# Design review: a nanobody against SPTBN5

The target is human spectrin beta chain, non-erythrocytic 5 (SPTBN5).

Target sequence: TPTMEGSLEFKQHLLPGGRQPSSSSWDSCRGNLQGSSLSLFLDERMAAEKVASIALLDLTGARCERLRGRHGRKHTFSLRLTSGAEILFAAPSEEQAESWWRALGSTAA

Starting nanobody, numbered sequentially along its chain: DVQLVESGGGLVQPGGSLRLSCAASGFHFKNYAVGWFRQAPGKEREFIGGISYRGKYWVYAVSVKGRFTISRDNSKNTLYLQMNSLRPEDTAVYYCAAKSNFGWELPSDYDYWGQGTLVTVSS

Folding the sequences together gives this model.
């Protein structure tokens, strides 16, 4: 049973090593947090069938921060991985952004 | 059965252009990020660039920035590499690859690989 799951938008802000991508914009996914791993799937159907995860993020040592409406979205938080990669997330509501932030912060600690 | 098949390689003069294609089958191509690598004889595979599953972000290696363009057409399950202003040092076997992880630059970041297509840039 996942610790948390739900719809998110995400944006690759920094690559591993801390470099910026050549270009990046927001995309949608379904997040699934289980243990210390965050999986991102294209949609609910793919998440339910566990078909072709679009990312699996190891949260050990990661940092999660609230961003309060940066980068063209309102309910945002960031996830900085030990690799130097940074992914921005936007939730559908402030309540959900808070829930994700708490769940991810607890897992990353 | 998963397949990635590159095509469009060949001999081209310096300063010329070439367009490579990578046809995908046997998996849900639109759910994967895809990239191009190249390998010259005796060298390690070099990351050239990649594009996310819906094309919402992309990455190019410094060595090809401004000369190469990556694109994808999910309706045709095809990845493209447009190569302009080609140089002799671009001579290599070019590979397409697909991944579901966030890493880009390492071959170990990729789940599926093509067999490669040879590009030779010579007078």
């Amino acid at each position: 049973t996942p610790t948390m799951e739900g719809s998110l938008e995400f944006k690759q802000h920094l690559l591993p090593g801390g470099r910026q991508p050549s270009s990046s914009s927001w995309d949608s996914c379904r997040g699934n947090l289980q243990g210390s791993s965050l999986s991102l799937f294209l949609d609910e159907r793919m998440a339910a069938e566990k078909v072709a995860s679009i990312a699996l993020l190891d949260l050990t040592g990661a940092r999660c921060e609230r961003l309060r409406g940066r980068h063209g979205r309102k309910h945002t938080f960031s996830l900085r991985l030990t690799s130097g990669a940074e992914i921005l997330f936007a939730a559908p509501s402030e309540e959900q952004a808070e829930s994700w932030w708490r769940a991810l912060g607890s897992t990353a600690a | 059965d998963v397949q990635l098949v590159e095509s469009g390689g060949g001999l081209v003069q310096p300063g010329g252009s070439l367009r490579l294609s990578c046809a995908a089958s046997g998996f849900h191509f639109k759910n994967y990020a895809v990239g191009w690598f190249r390998q010259a004889p005796g060298k390690e595979r070099e990351f050239i660039g990649g594009i996310s599953y819906r094309g919402k972000y992309w990455v190019y290696a410094v060595s090809v920035k401004g000369r190469f363009t990556i694109s994808r057409d999910n309706s045709k399950n095809t990845l493209y590499l447009q190569m302009n202003s080609l140089r002799p040092e671009d001579t290599a076997v070019y590979y397409c690859a697909a991944k579901s992880n966030f890493g880009w630059e390492l071959p170990s970041d990729y789940d599926y690989w093509g067999q490669g297509t040879l590009v030779t840039v010579s007078s």

All structures here are computed, and the effect of each mutation is inferred from those predictions rather than measured.

## CDR2

The first candidate carries V59M, and its predicted affinity is lower than that of the start. Neither sequence settles into a reliable pose on the target, so contacts cannot explain the difference. The start remains the parent, the best design so far on which each candidate is built.

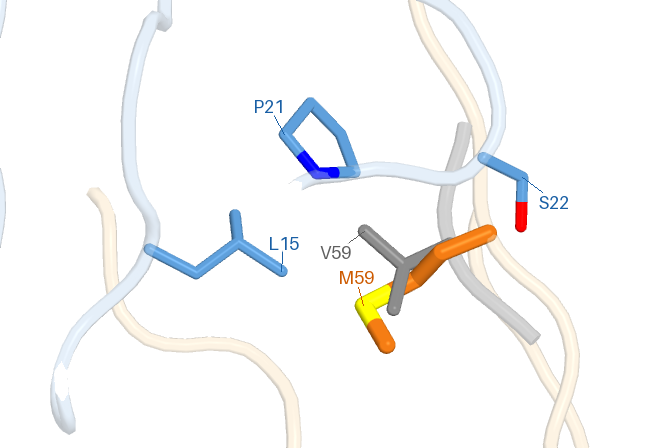
V59M near target L15, P21 and S22, with the old side chain in gray, the new one in orange and target residues in blue. The close-ups each come from a single predicted structure, whose polar contacts are dashed; some don't hold up in repeat predictions, and the text doesn't count them.

Y53W gives higher predicted affinity and is carried forward. The binder now has a defined pose, with W53 lying against target F10 and I54 and hydrogen bonding to the I54 backbone. The broad indole plausibly covers this hydrophobic pair better than tyrosine does.

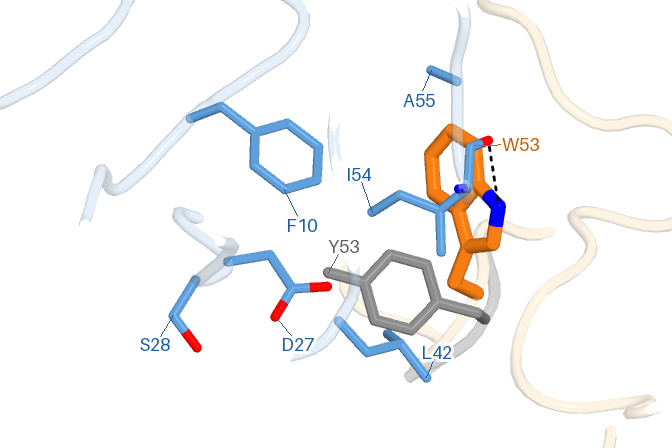
Y53W beside target F10, L42 and I54.

## CDR1 and CDR3

With N31W+N101I, predicted affinity is far lower. In the parent, binder N31 skims target L42, M46 and V51 through I54, while binder N101 grazes target I54 and A55. The candidate cannot be placed reliably. These lightly engaged sites may have little room for hydrophobic bulk, although either mutation could be responsible.

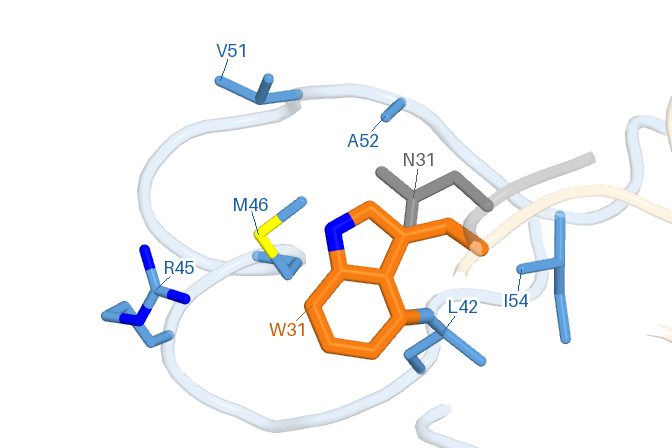
N31W among target L42, M46, A52 and I54.

Predicted affinity is lower for H28Y+F102T. The parent's H28 only brushes target V51, but its F102 nestles among target F10, Q12, L40, A55, L57 and I87, with a backbone hydrogen bond to Q12. The candidate's pose is uncertain. Threonine is probably too small and polar for that largely hydrophobic pocket, though its effect cannot be separated from that of H28Y.

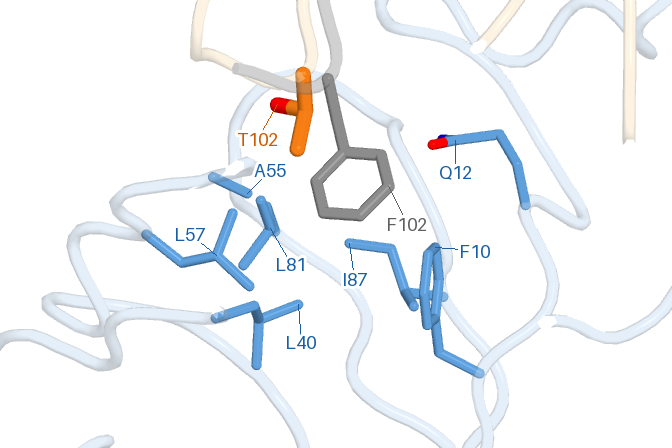
F102T surrounded by target F10, Q12, L40, A55, L57 and I87.

H28W+G103S has much higher predicted affinity and becomes the parent. Where histidine hardly reached target V51, W28 rests on M46 in the target's helix. Binder position 103 stays at the fringe of target P16 with either residue. An aromatic ring against methionine is a favorable pairing and may account for the gain, but neither mutation is tested alone.

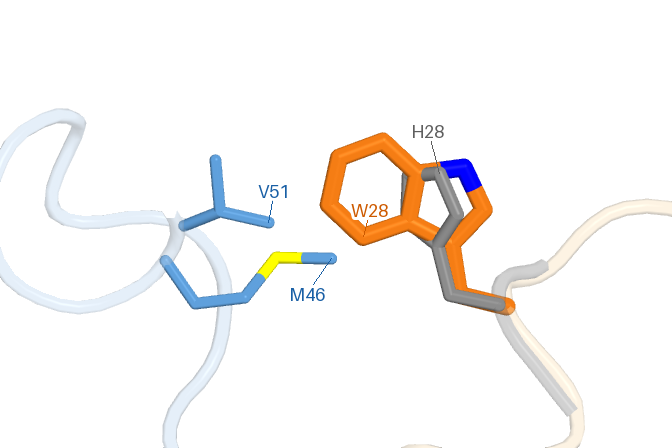
H28W next to target M46 and V51.

## The CDR2 aromatics and CDR3 position 100

For W53E+S100K, predicted affinity is much lower. The parent's W53 covers target F10 and I54, and its S100 sits loosely along target S53 through L56. The candidate has no dependable pose. Both mutations bring charge next to nonpolar side chains, where the cost of shedding water may go unpaid.

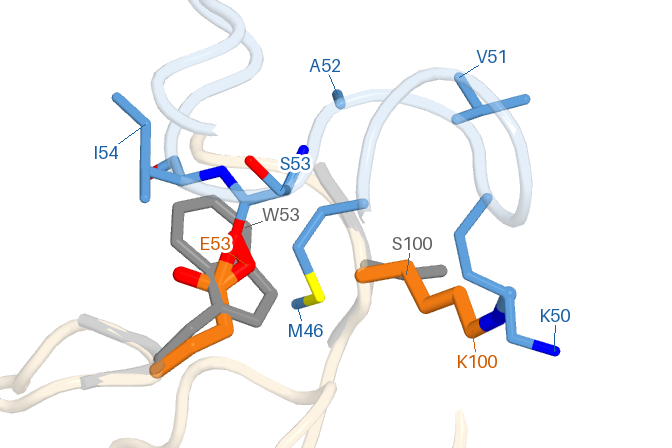
W53E+S100K with target M46 and K50 through I54, the parent overlaid on the candidate's pose.

Y57V alone leaves predicted affinity far lower. Binder Y57 hydrogen bonds to target Q12 and leans on Q12 and S24; with valine, no convincing complex forms. A short, branched side chain presumably lacks the reach and the polar group suited to this patch.

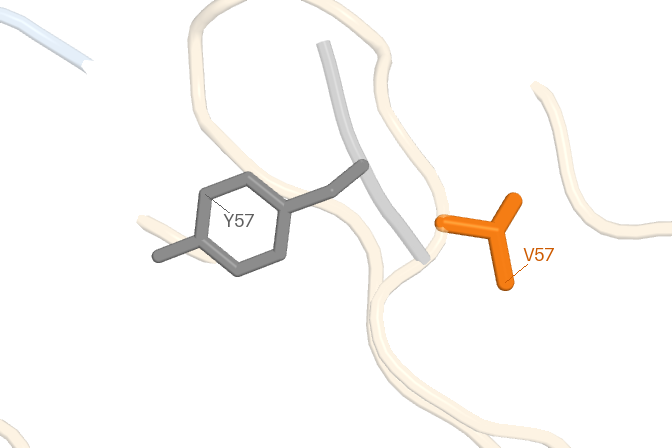
Y57V, with the parent overlaid on the candidate's pose.

The candidate W53Y+S100M comes out much lower in predicted affinity. Y53 keeps tryptophan's contacts with target F10 and I54, including the hydrogen bond, and M100 now presses against target A52 and S53. Binder W28 and N31 gain packing on target A52 and L42, respectively, and binder R54 gains a hydrogen bond to target S28. These contacts do not explain the drop, although it agrees with the earlier preference for tryptophan over tyrosine at 53.

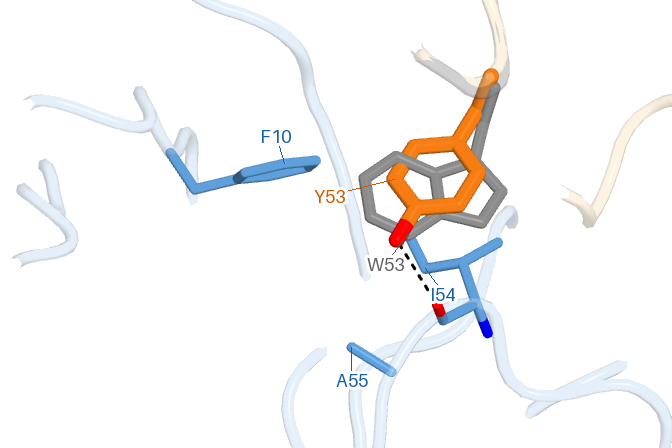
W53Y beside target F10, I54 and A55.

Predicted affinity is far lower with Y57I. The parent's tyrosine contacts with target Q12 and S24 give way to an unresolved pose. Isoleucine is larger than valine yet also falls short, suggesting that the site needs tyrosine's ring, its hydroxyl or both.

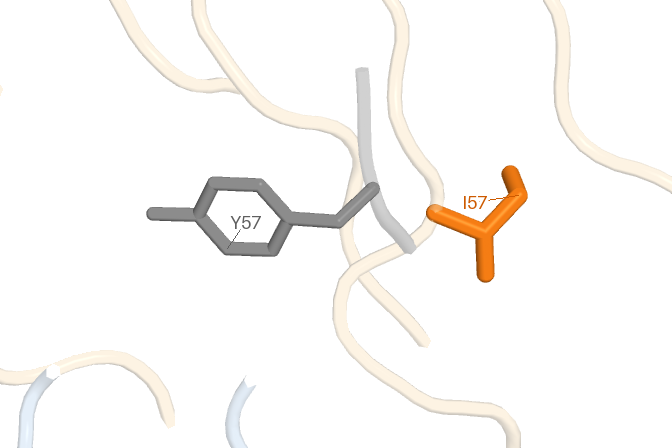
Y57I, with the parent superimposed on the candidate's pose.

## Around target L42 and A52 through I54

N31S+W58S+S100T yields much higher predicted affinity, and all three mutations pass into the new parent. Binder N31 lay against target I54, whereas S31 sits on target A52 and hydrogen bonds to its backbone. T100, with its added methyl group, turns a glancing contact into packing on target I54. S58 keeps the backbone pairing with target S22 but gives up tryptophan's contacts with target S23.

Nearby, binder N101 gains a backbone-to-backbone hydrogen bond with target I54, while binder W53 loses its hydrogen bond to that residue. Binder W28 now reaches target A52, and binder Y57 reaches target P21. Small side chains may let the loops seat more closely, but the credit belongs to the set.

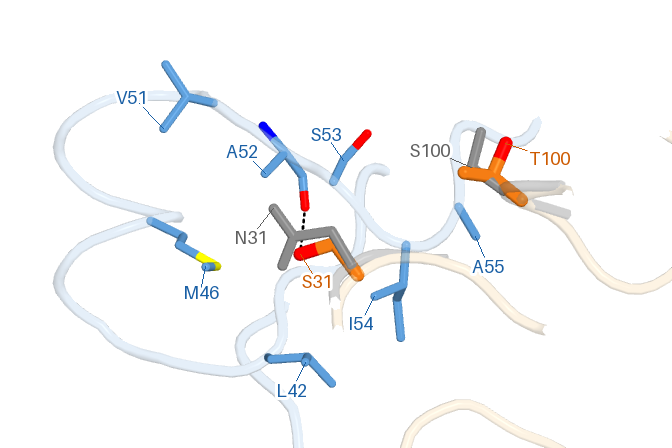
N31S and S100T near target L42, M46 and V51 through A55.

With K30Q, predicted affinity is much lower. Binder K30 rests on target L42, whereas glutamine only skims L42 and M46. The hydrogen bonds from binder S31, Y57 and N101 to target A52, Q12 and I54, respectively, all disappear, despite new packing on target L15, L42 and S53. Lysine makes no salt bridge here, so its long chain may help hold the binder in register.

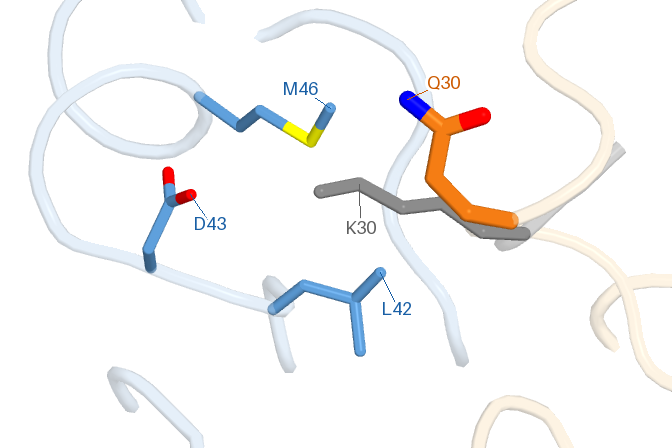
K30Q beside target L42, D43 and M46.

S31F+W53K+F102L is far lower in predicted affinity. The parent's S31 bonds to target A52, its W53 covers target F10 and I54, and its F102 occupies the hydrophobic pocket; the candidate has no trustworthy pose. Crowding at 31, charge at 53 and loss of the ring at 102 could each contribute.

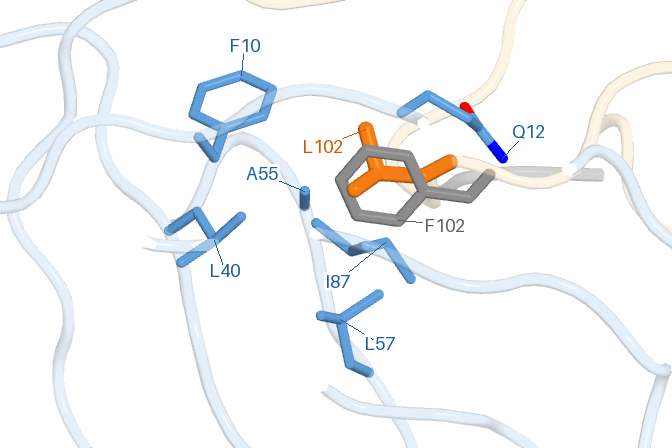
F102L among target F10, Q12, L40, A55, L57 and I87.

## Around target S25 through D27 and R19

Predicted affinity is much lower for S31M+W53F+K56S. The parent's K56 pairs backbones with target S25 and lies along S25 and D27. The candidate's placement is too uncertain to give contacts. Serine may forfeit that packing, methionine may crowd target A52, and phenylalanine may cover less of target F10 and I54, but these effects are not separated.

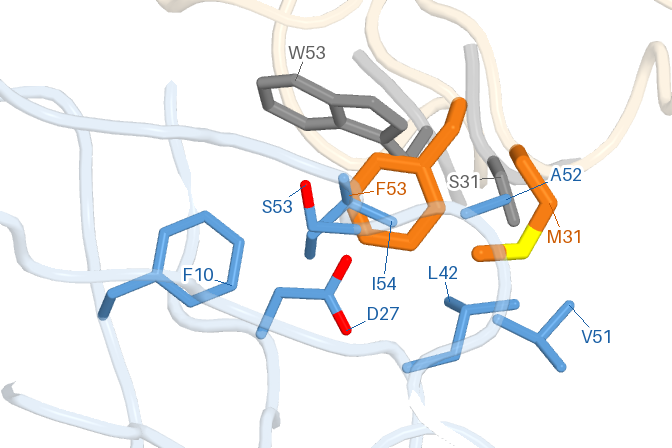
S31M and W53F near target F10, L42, A52 and I54.

K56R+E105Y gives far lower predicted affinity. R56 keeps the backbone pairing with target S25, lies against target W26 and D27, and adds a salt bridge to D27. Y105 trades glutamate's salt bridge with target R19 for packing on target L15 and P16. Contacts appear with target S28, M46 and I54, but binder W28 and S31 both let go of target A52. The losses at R19 and A52 may outweigh the gains, though neither mutation can be singled out.

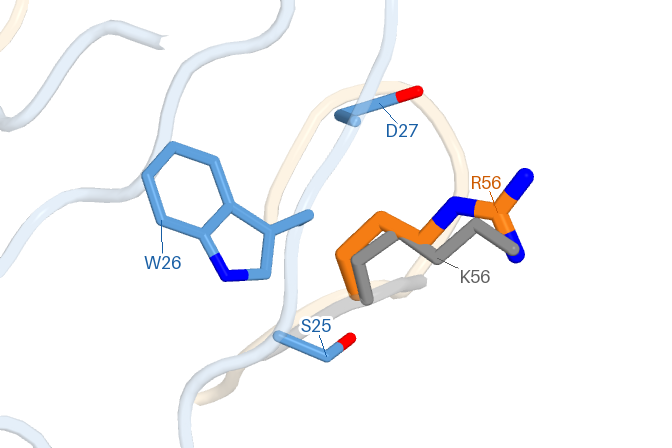
K56R alongside target S25, W26 and D27.

## The whole interface

The best design in the series carries H28W+N31S+Y53W+W58S+S100T+G103S, with a confidently modelled interface and much higher predicted affinity than the start.

Final sequence: DVQLVESGGGLVQPGGSLRLSCAASGFWFKSYAVGWFRQAPGKEREFIGGISWRGKYSVYAVSVKGRFTISRDNSKNTLYLQMNSLRPEDTAVYYCAAKTNFSWELPSDYDYWGQGTLVTVSS

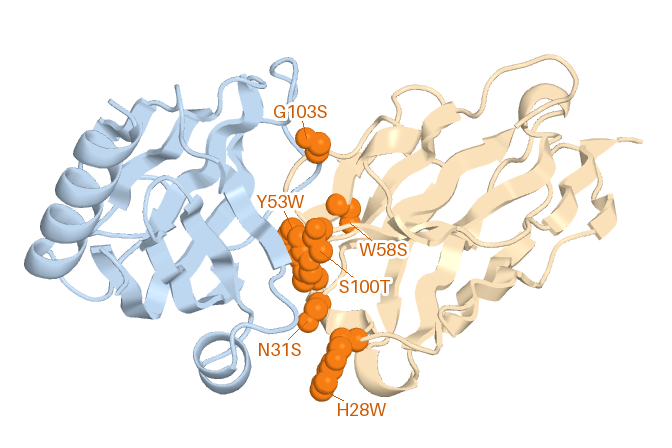
The final complex, with the target in pale blue, the binder in pale orange and the side chains that differ from the start as orange spheres.

The predictions favor aromatic side chains at four binder positions: W53 on target F10 and I54, Y57 at target Q12, F102 in the pocket lined by target F10, L40, L57 and I87, and W28 on target M46 and A52. Single mutations support W53 and Y57, as well as K30 against target L42. The case for W28 and F102 rests on contacts and combined mutations.

Along target A52 through I54, the favored binder residues are small and polar, as in S31 and T100. The best model also pairs the backbones of binder K56, S58 and N101 with target S25, S22 and I54, and forms salt bridges from binder R54 to target D27 and from binder E105 to target R19.

The predictions argue against branched aliphatic residues at binder position 57 and glutamine at 30. Less directly, they disfavor bulk at 31, long side chains at 100, charge at 53, and replacing F102 or E105. Extra contacts alone are a poor guide, since candidates that gain them can still have much lower predicted affinity.